# Reshaping a nanobody against ThiS

The target was ThiS, a thiamine biosynthesis protein from a Poribacteria bacterium, and the starting binder was a 125-residue nanobody. Residues are numbered sequentially along each chain, not by an antibody scheme. Every structure and outcome here was computed, and none was measured in an experiment.

Target sequence: MLDSLNHKVILVKKKNITISINGKKQEISGNIDLLQLIGSLGFDPTKPGVAVAVNCEVVPQKMWSETRINPDSEIEIIHAVQGG

Starting nanobody: EVQLVESGGGLVEAGGSLRLSCVASGLNLNNLIMAWFRQVPGQEREFVSHIRWSDGSTYYADSVKGRFTISRDNAKNAMYLQMNELKPDDTAVYYCAAINSLVVDPTDPNNVNFWGQGTQVTVSS

Computed backbone of the complex, before any changes:
Amino acid sequence: MLDSLNHKVILVKKKNITISINGKKQEISGNIDLLQLIGSLGFDPTKPGVAVAVNCEVVPQKMWSETRINPDSEIEIIHAVQGG
Amino acid sequence: EVQLVESGGGLVEAGGSLRLSCVASGLNLNNLIMAWFRQVPGQEREFVSHIRWSDGSTYYADSVKGRFTISRDNAKNAMYLQMNELKPDDTAVYYCAAINSLVVDPTDPNNVNFWGQGTQVTVSS
């Protein structure tokens, strides 16, 4: 083989990326979406009271699973959202 | 609101034991790595132990292995550090820490996402 397909070689499912969470840079593993990231920080995505912005744009909770986290993303997480 | 509240610190003679507690609120711990760090004035915070909440796996700094045991209680949203055979070198402020489970190195204090206020442990000889 021949390498037999080194092209599919590395479906690198977890590549380390650096992101900023509430102003703190962290290197994290994985190719992840916002829902996974929010859950990894201990927030319950099924409960109200968490607002999230990515690169200064608020992302509604229902879109978190569809929002990919790219290297150098700036994530702001606010617990205890206040109603108007 | 996220809060980590430590308790259980105090003054104890060398060879004695203490049990630290950390109660978390505002967080679902199941997806976190919870940890204890400690700090002596003038030094950086030093990793002591961590526990991955989802599976209970634990890790210890070499200086505390065999003497300290980290554990969890899911029902109380609480983490504990049982400290046995205490030595004067264990004197420090002990901090509860919550770390996102995706971080590459959870022993680095710069990777901690949430800190508690700390509880003083003083071991006299």
């Amino acid at each position: 083989m021949l390498d037999s397909l080194n092209h599919k070689v590395i479906l690198v499912k977890k590549k380390n990326i650096t992101i900023s969470i509430n102003g703190k840079k962290q290197e994290i593993s994985g190719n992840i979406d916002l829902l996974q990231l929010i859950g990894s920080l201990g927030f319950d995505p099924t409960k109200p009271g968490v607002a999230v912005a990515v690169n200064c744009e608020v992302v509604p909770q229902k879109m978190w699973s569809e929002t990919r986290i790219n290297p150098d993303s700036e994530i702001e997480i606010i617990h205890a959202v206040q109603g108007g | 609101e996220v809060q980590l509240v430590e308790s259980g610190g105090g003054l104890v003679e060398a060879g004695g034991s203490l049990r630290l507690s950390c109660v978390a609120s505002g967080l679902n711990l199941n997806n976190l790595i919870m940890a204890w760090f400690r700090q002596v004035p003038g030094q950086e915070r030093e990793f002591v132990s961590h526990i991955r909440w989802s599976d209970g796996s634990t890790y210890y700094a070499d200086s505390v292995k065999g003497r300290f045991t980290i554990s969890r209680d899911n029902a109380k949203n609480a983490m504990y550090l049982q400290m046995n055979e205490l030595k004067p070198d264990d004197t420090a402020v002990y901090y509860c820490a919550a770390i996102n489970s995706l971080v590459v190195d959870p022993t680095d204090p710069n990777n901690v996402n949430f800190w508690g206020q700390g509880t003083q442990v003083t071991v006299s000889s």

The nanobody sat across a strand and a helix of the target. In CDR3, L102 and V104 made backbone hydrogen bonds to target S29 and E27, while N100, N111 and N113 converged on target Q26. CDR1 lay along target G39 through G42, and the binder's V2 and F114 met target F43.

Each step made one or more replacements in the reference, meaning the best design up to that point.

## 1. L32T

L32T in CDR1 ranked lower than the reference. Leucine had rested against target L41 and G42, and with threonine the complex could not be placed reliably. The shorter, more polar side chain probably covered that patch poorly.

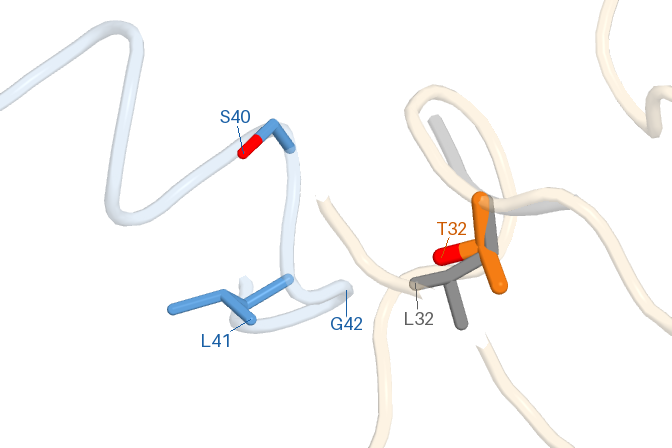
L32T, laid onto the earlier pose near target S40, L41 and G42, with the old side chain gray, the new one orange and target residues blue. Throughout, dashed lines are the polar contacts of just the one model drawn; the text counts only contacts that most of the models share.

## 2. N28T + L32R + N111W

The combination N28T + L32R + N111W scored below the reference, and its pose was uncertain. Binder N28 and N111 had made backbone hydrogen bonds to target G42 and Q26. Putting a charge in place of the leucine beside target L41 may have been costly, but the three effects could not be separated.

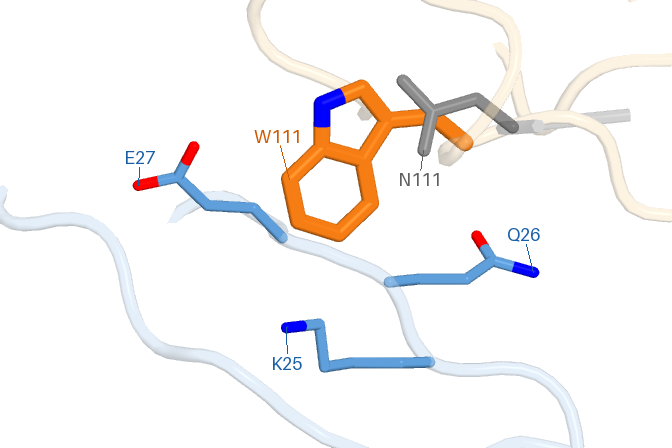
N111W beside target K25, Q26 and E27.

## 3. G26I

G26I ranked about level with the reference and was not kept. This CDR1 glycine had grazed target G42 and F43, and isoleucine grazed only G42. The added bulk found little to engage at the rim.

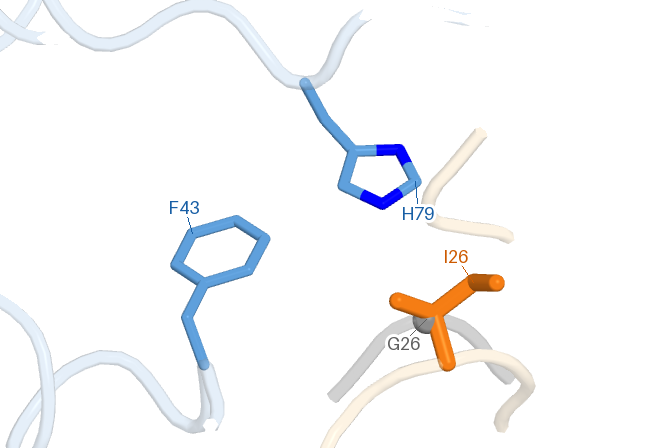
G26I with target F43 and H79.

## 4. N100F + L102N + N111E

With N100F + L102N + N111E, the design ranked lower and had no dependable pose. Phenylalanine could not reproduce N100's hydrogen bond to target Q26, and asparagine was a polar substitute for a leucine nestled among target I28, I32 and L37. Either change, or the new charge at 111, might have been responsible.

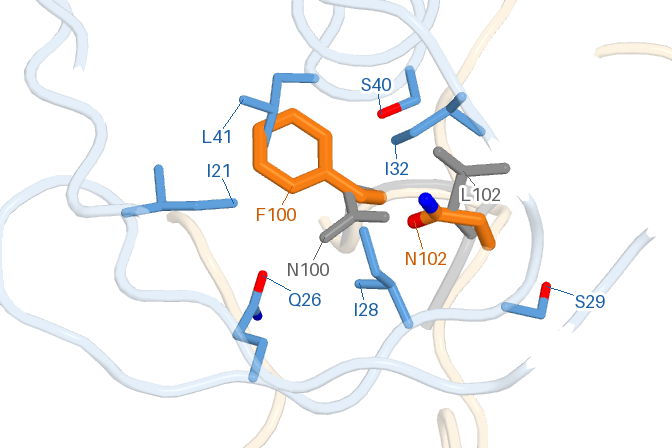
N100F and L102N, laid onto the earlier pose among target I21, Q26, I28, S29, I32, S40 and L41.

## 5. N100S

N100S scored above the reference and replaced it. Asparagine had hydrogen-bonded to target Q26, whereas serine bonded to target S40 and stayed against S40 and L41. The neighboring binder S101 lost its backbone bond to S40. A smaller polar side chain seemed to fit better beside the helix, even at that price.

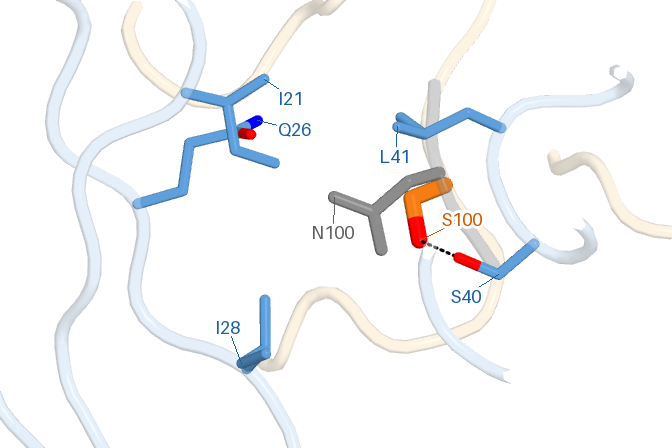
N100S surrounded by target I21, Q26, I28, S40 and L41.

## 6. N113I

N113I ranked below the new reference, with no clear placement on the target. The CDR3 asparagine had both touched target L41 and hydrogen-bonded to target Q26. Isoleucine has no polar side-chain group, so losing that bond was a plausible cause.

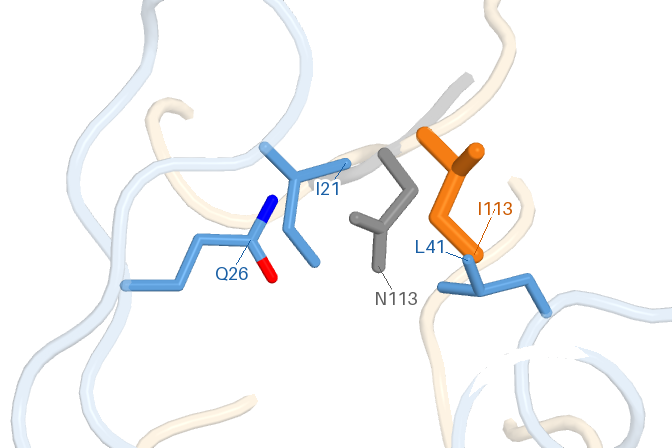
N113I near target I21, Q26 and L41.

## 7. V104K

V104K also scored lower. Lysine kept the backbone bond to target E27 and the contact with N16, but gave up valine's close fit against E27 and I28. A compact, branched side chain apparently suited this strand better, and no salt bridge to E27 appeared in compensation.

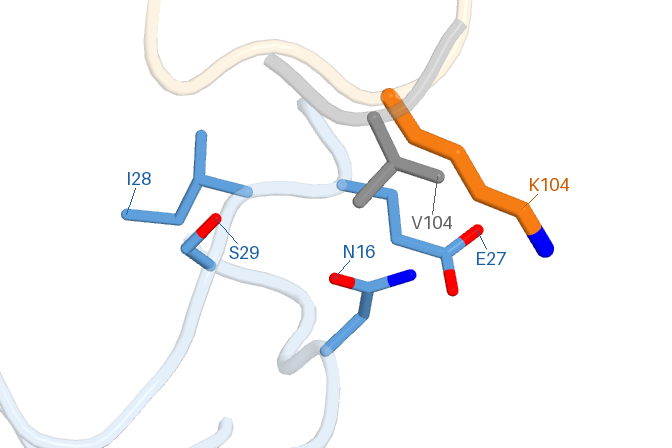
V104K against target N16, E27, I28 and S29.

## 8. S101P + V104R + N113I

S101P + V104R + N113I ranked far lower, and the pose became unreliable. The set repeated the unfavorable isoleucine at 113 and again put a long, positive side chain at 104. Binder S101 had only brushed target S40, though proline could have strained the loop. No single cause was isolated.

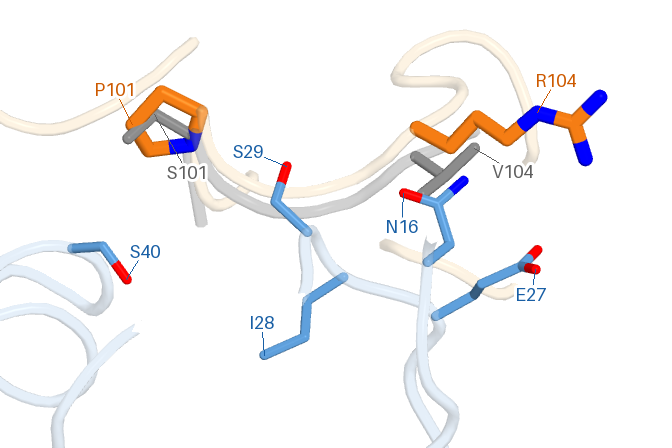
V104R and S101P with target N16, E27, I28, S29 and S40.

## 9. L32M

L32M ranked higher and was carried forward. Methionine lay against target L41 and G42 just as leucine had, while binder N31 lost its hydrogen bond and contact with target G39. A flexible hydrophobic chain may have settled more comfortably here, but the contacts did not explain the gain.

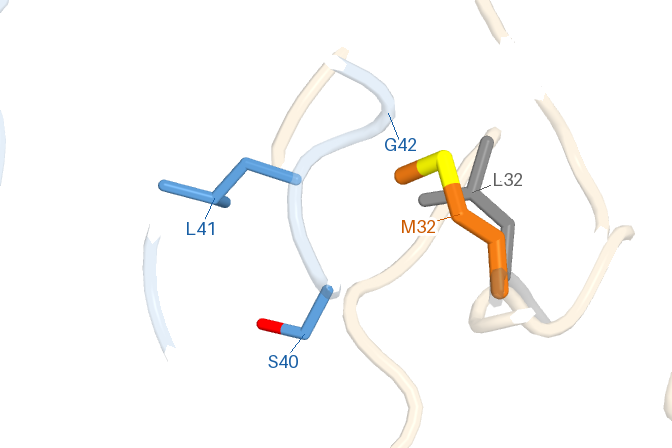
L32M over target S40, L41 and G42.

## 10. L102Y + V104I + N110D

L102Y + V104I + N110D scored much the same as the reference, which stayed in place. Tyrosine traded target I28 and L37 for Q36, retaining I32, S40 and the backbone bond to S29. Isoleucine added a contact with target S29, and binder M32 gained one with S40. Aspartate, like asparagine before it, only skimmed target K24 and K25. The replacements may each have been neutral, or may have offset one another.

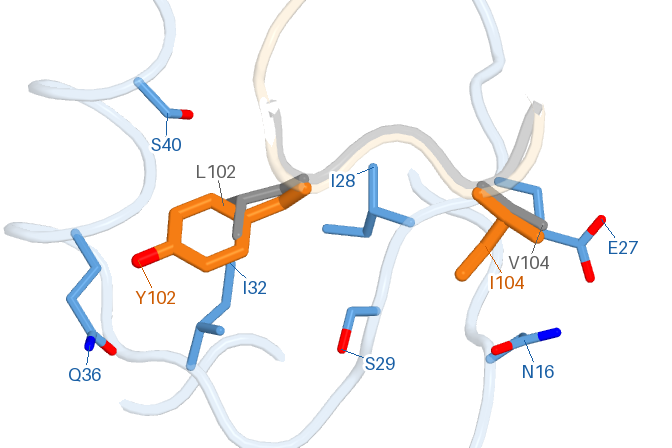
L102Y and V104I along target N16, E27, I28, S29, I32, Q36 and S40.

## 11. N110R

N110R left the ranking essentially unchanged and was set aside. The CDR3 position went from a glancing contact with target K24 and K25 to a backbone hydrogen bond with K24. That bond did not require arginine's side chain and brought no evident benefit.

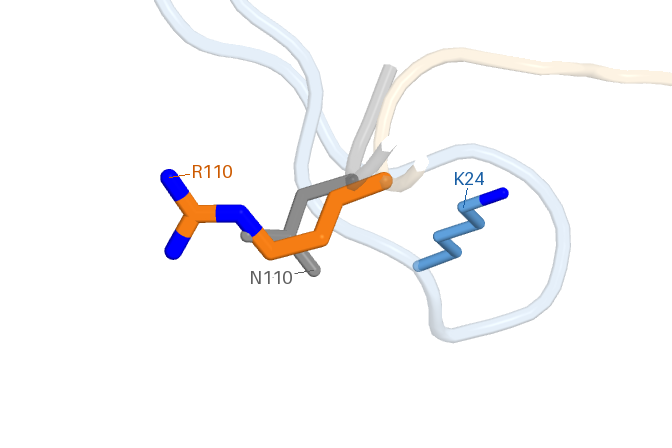
N110R next to target K24.

## 12. N31Q + L102Y + F114H

N31Q + L102Y + F114H scored above the reference and became the new one. The longer glutamine reached target G39 as well as S40. Tyrosine again lay against target I32, Q36 and S40, and binder M32 again picked up S40. Histidine exchanged phenylalanine's contact with target F43 for a hydrogen bond to the backbone of L41. All three engaged the helix, and the gain could not be assigned to any one.

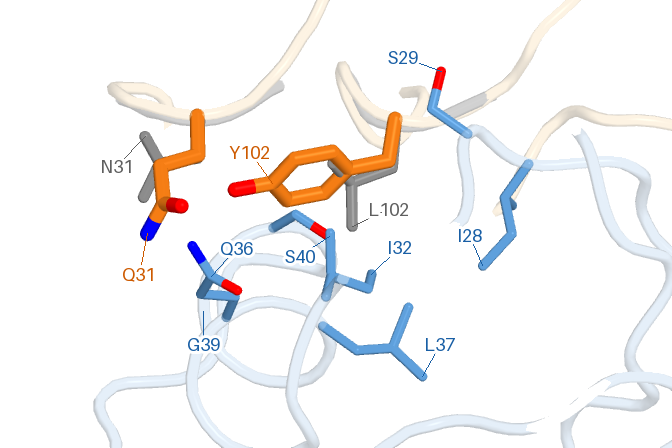
L102Y and N31Q with target I28, S29, I32, Q36, L37, G39 and S40.

## 13. S100N + V103I + V104H

S100N + V103I + V104H fell far below the reference, leaving the pose in doubt. It removed the serine that bonded to target S40, enlarged a valine that lightly touched target Q26 through I28, and replaced the valine fitted against N16, E27 and I28. Crowding in CDR3 was a possible explanation.

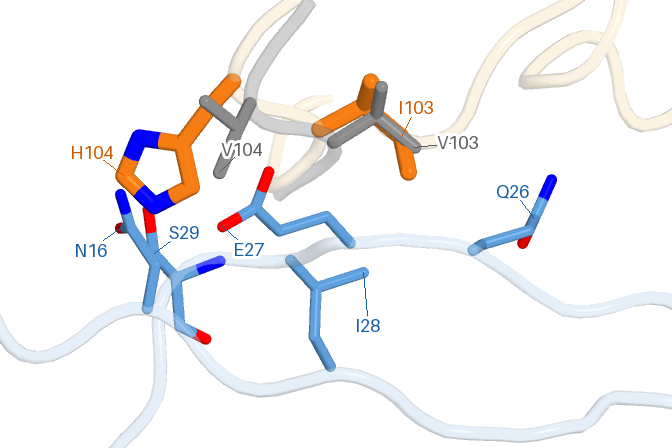
V104H and V103I, laid onto the earlier pose beside target N16, Q26, E27, I28 and S29.

## 14. Y102I

Y102I ranked far lower. Isoleucine kept target S40 and the backbone bond to S29, but contacted I28 and L37 instead of I32 and Q36. Both leucine and tyrosine had reached I32, so losing that contact, perhaps through isoleucine's branch next to the backbone, may have mattered.

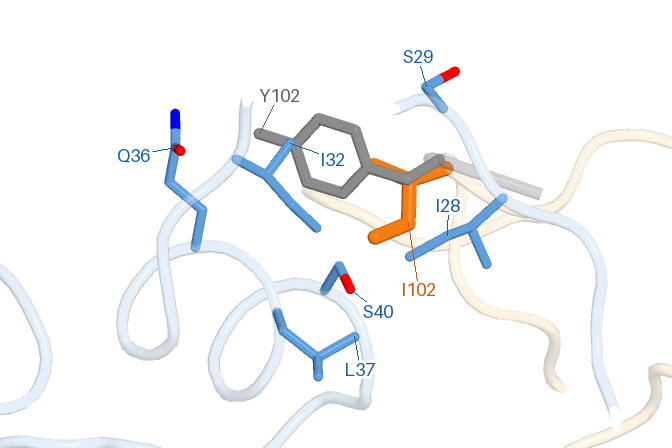
Y102I among target I28, S29, I32, Q36, L37 and S40.

## 15. V103L

On its own, V103L scored far below the reference and gave no trustworthy pose. Valine had made only faint contact with target Q26, E27 and I28, too little to explain the drop. Lying between binder 102 and 104, it may have helped hold both in position against the strand.

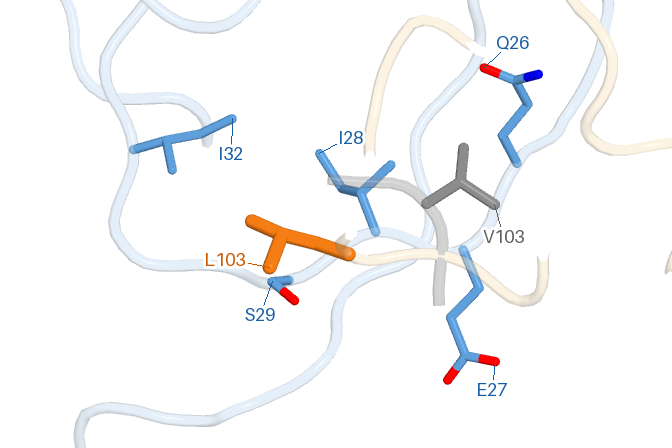
V103L, laid onto the earlier pose near target Q26, E27, I28, S29 and I32.

## 16. M32S

M32S ranked lower. Methionine had covered target S40, L41 and G42, while serine kept no consistent contact. Binder Q31 gained a hydrogen bond to the backbone of target Q36, but binder N28 lost its bond to G42, and N111 and N113 lost theirs to Q26. The larger hydrophobic residue seemed to steady both loops.

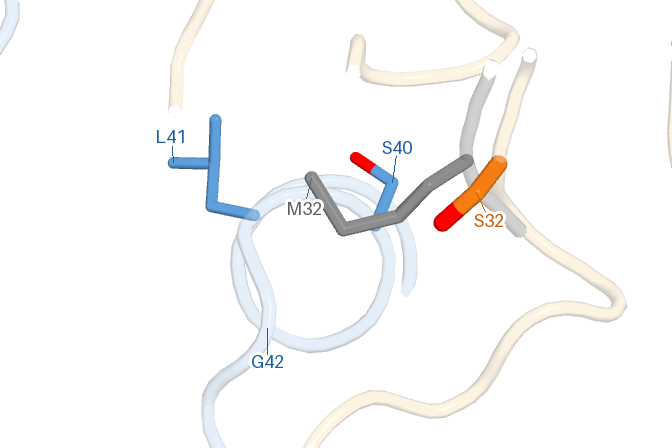
M32S beside target S40, L41 and G42.

## 17. S100G + S101A + P109L

After S100G + S101A + P109L, the design scored far lower. Glycine lacked the hydroxyl that had bonded to target S40, alanine remained marginal there, and leucine lost proline's light touch on target K24. Binder N28 and N111 also lost backbone bonds, and M32 left target L41. A loosened CDR3 would fit this pattern, though the replacements were not tested separately.

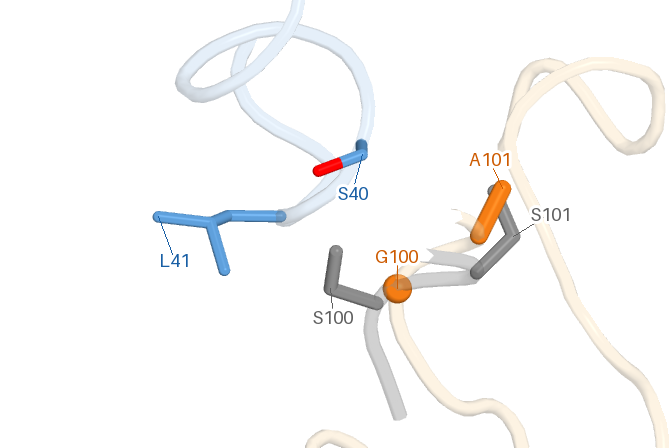
S100G and S101A near target S40 and L41.

## The final design

The best design came from step 12 and carried N31Q + L32M + N100S + L102Y + F114H. It ranked far higher than the start, with a confidently predicted interface.

Final nanobody: EVQLVESGGGLVEAGGSLRLSCVASGLNLNQMIMAWFRQVPGQEREFVSHIRWSDGSTYYADSVKGRFTISRDNAKNAMYLQMNELKPDDTAVYYCAAISSYVVDPTDPNNVNHWGQGTQVTVSS

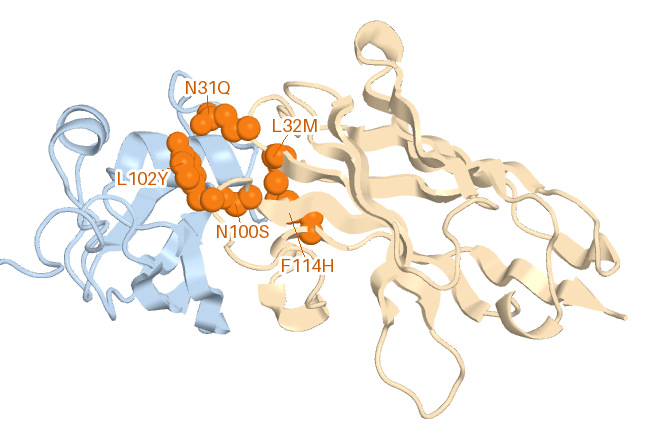
The whole final complex, with the target pale blue, the binder pale orange and side chains that differ from the start as orange spheres.

## What this target wants

The predictions favored a binder that held the target's strand through backbone hydrogen bonds, from binder 102 and 104 to target S29 and E27, while covering the nearby helix. That called for a side chain at 102 that reached target I32, such as tyrosine or leucine, valine at 103, and a compact hydrophobic residue at 104.

Along the helix, they favored methionine at binder 32 over target S40 through G42, and serine at 100 bonding to S40. Asparagine at 113 linked target Q26 and L41. Glutamine at 31 and histidine at 114 belonged to the best design, but were never tested alone.

The replacements to avoid, by these predictions, were small polar residues at 32, isoleucine at 102 or 113, leucine at 103 and lysine at 104. Those tried at binder 26 and 110, on the edge of the interface, made little difference.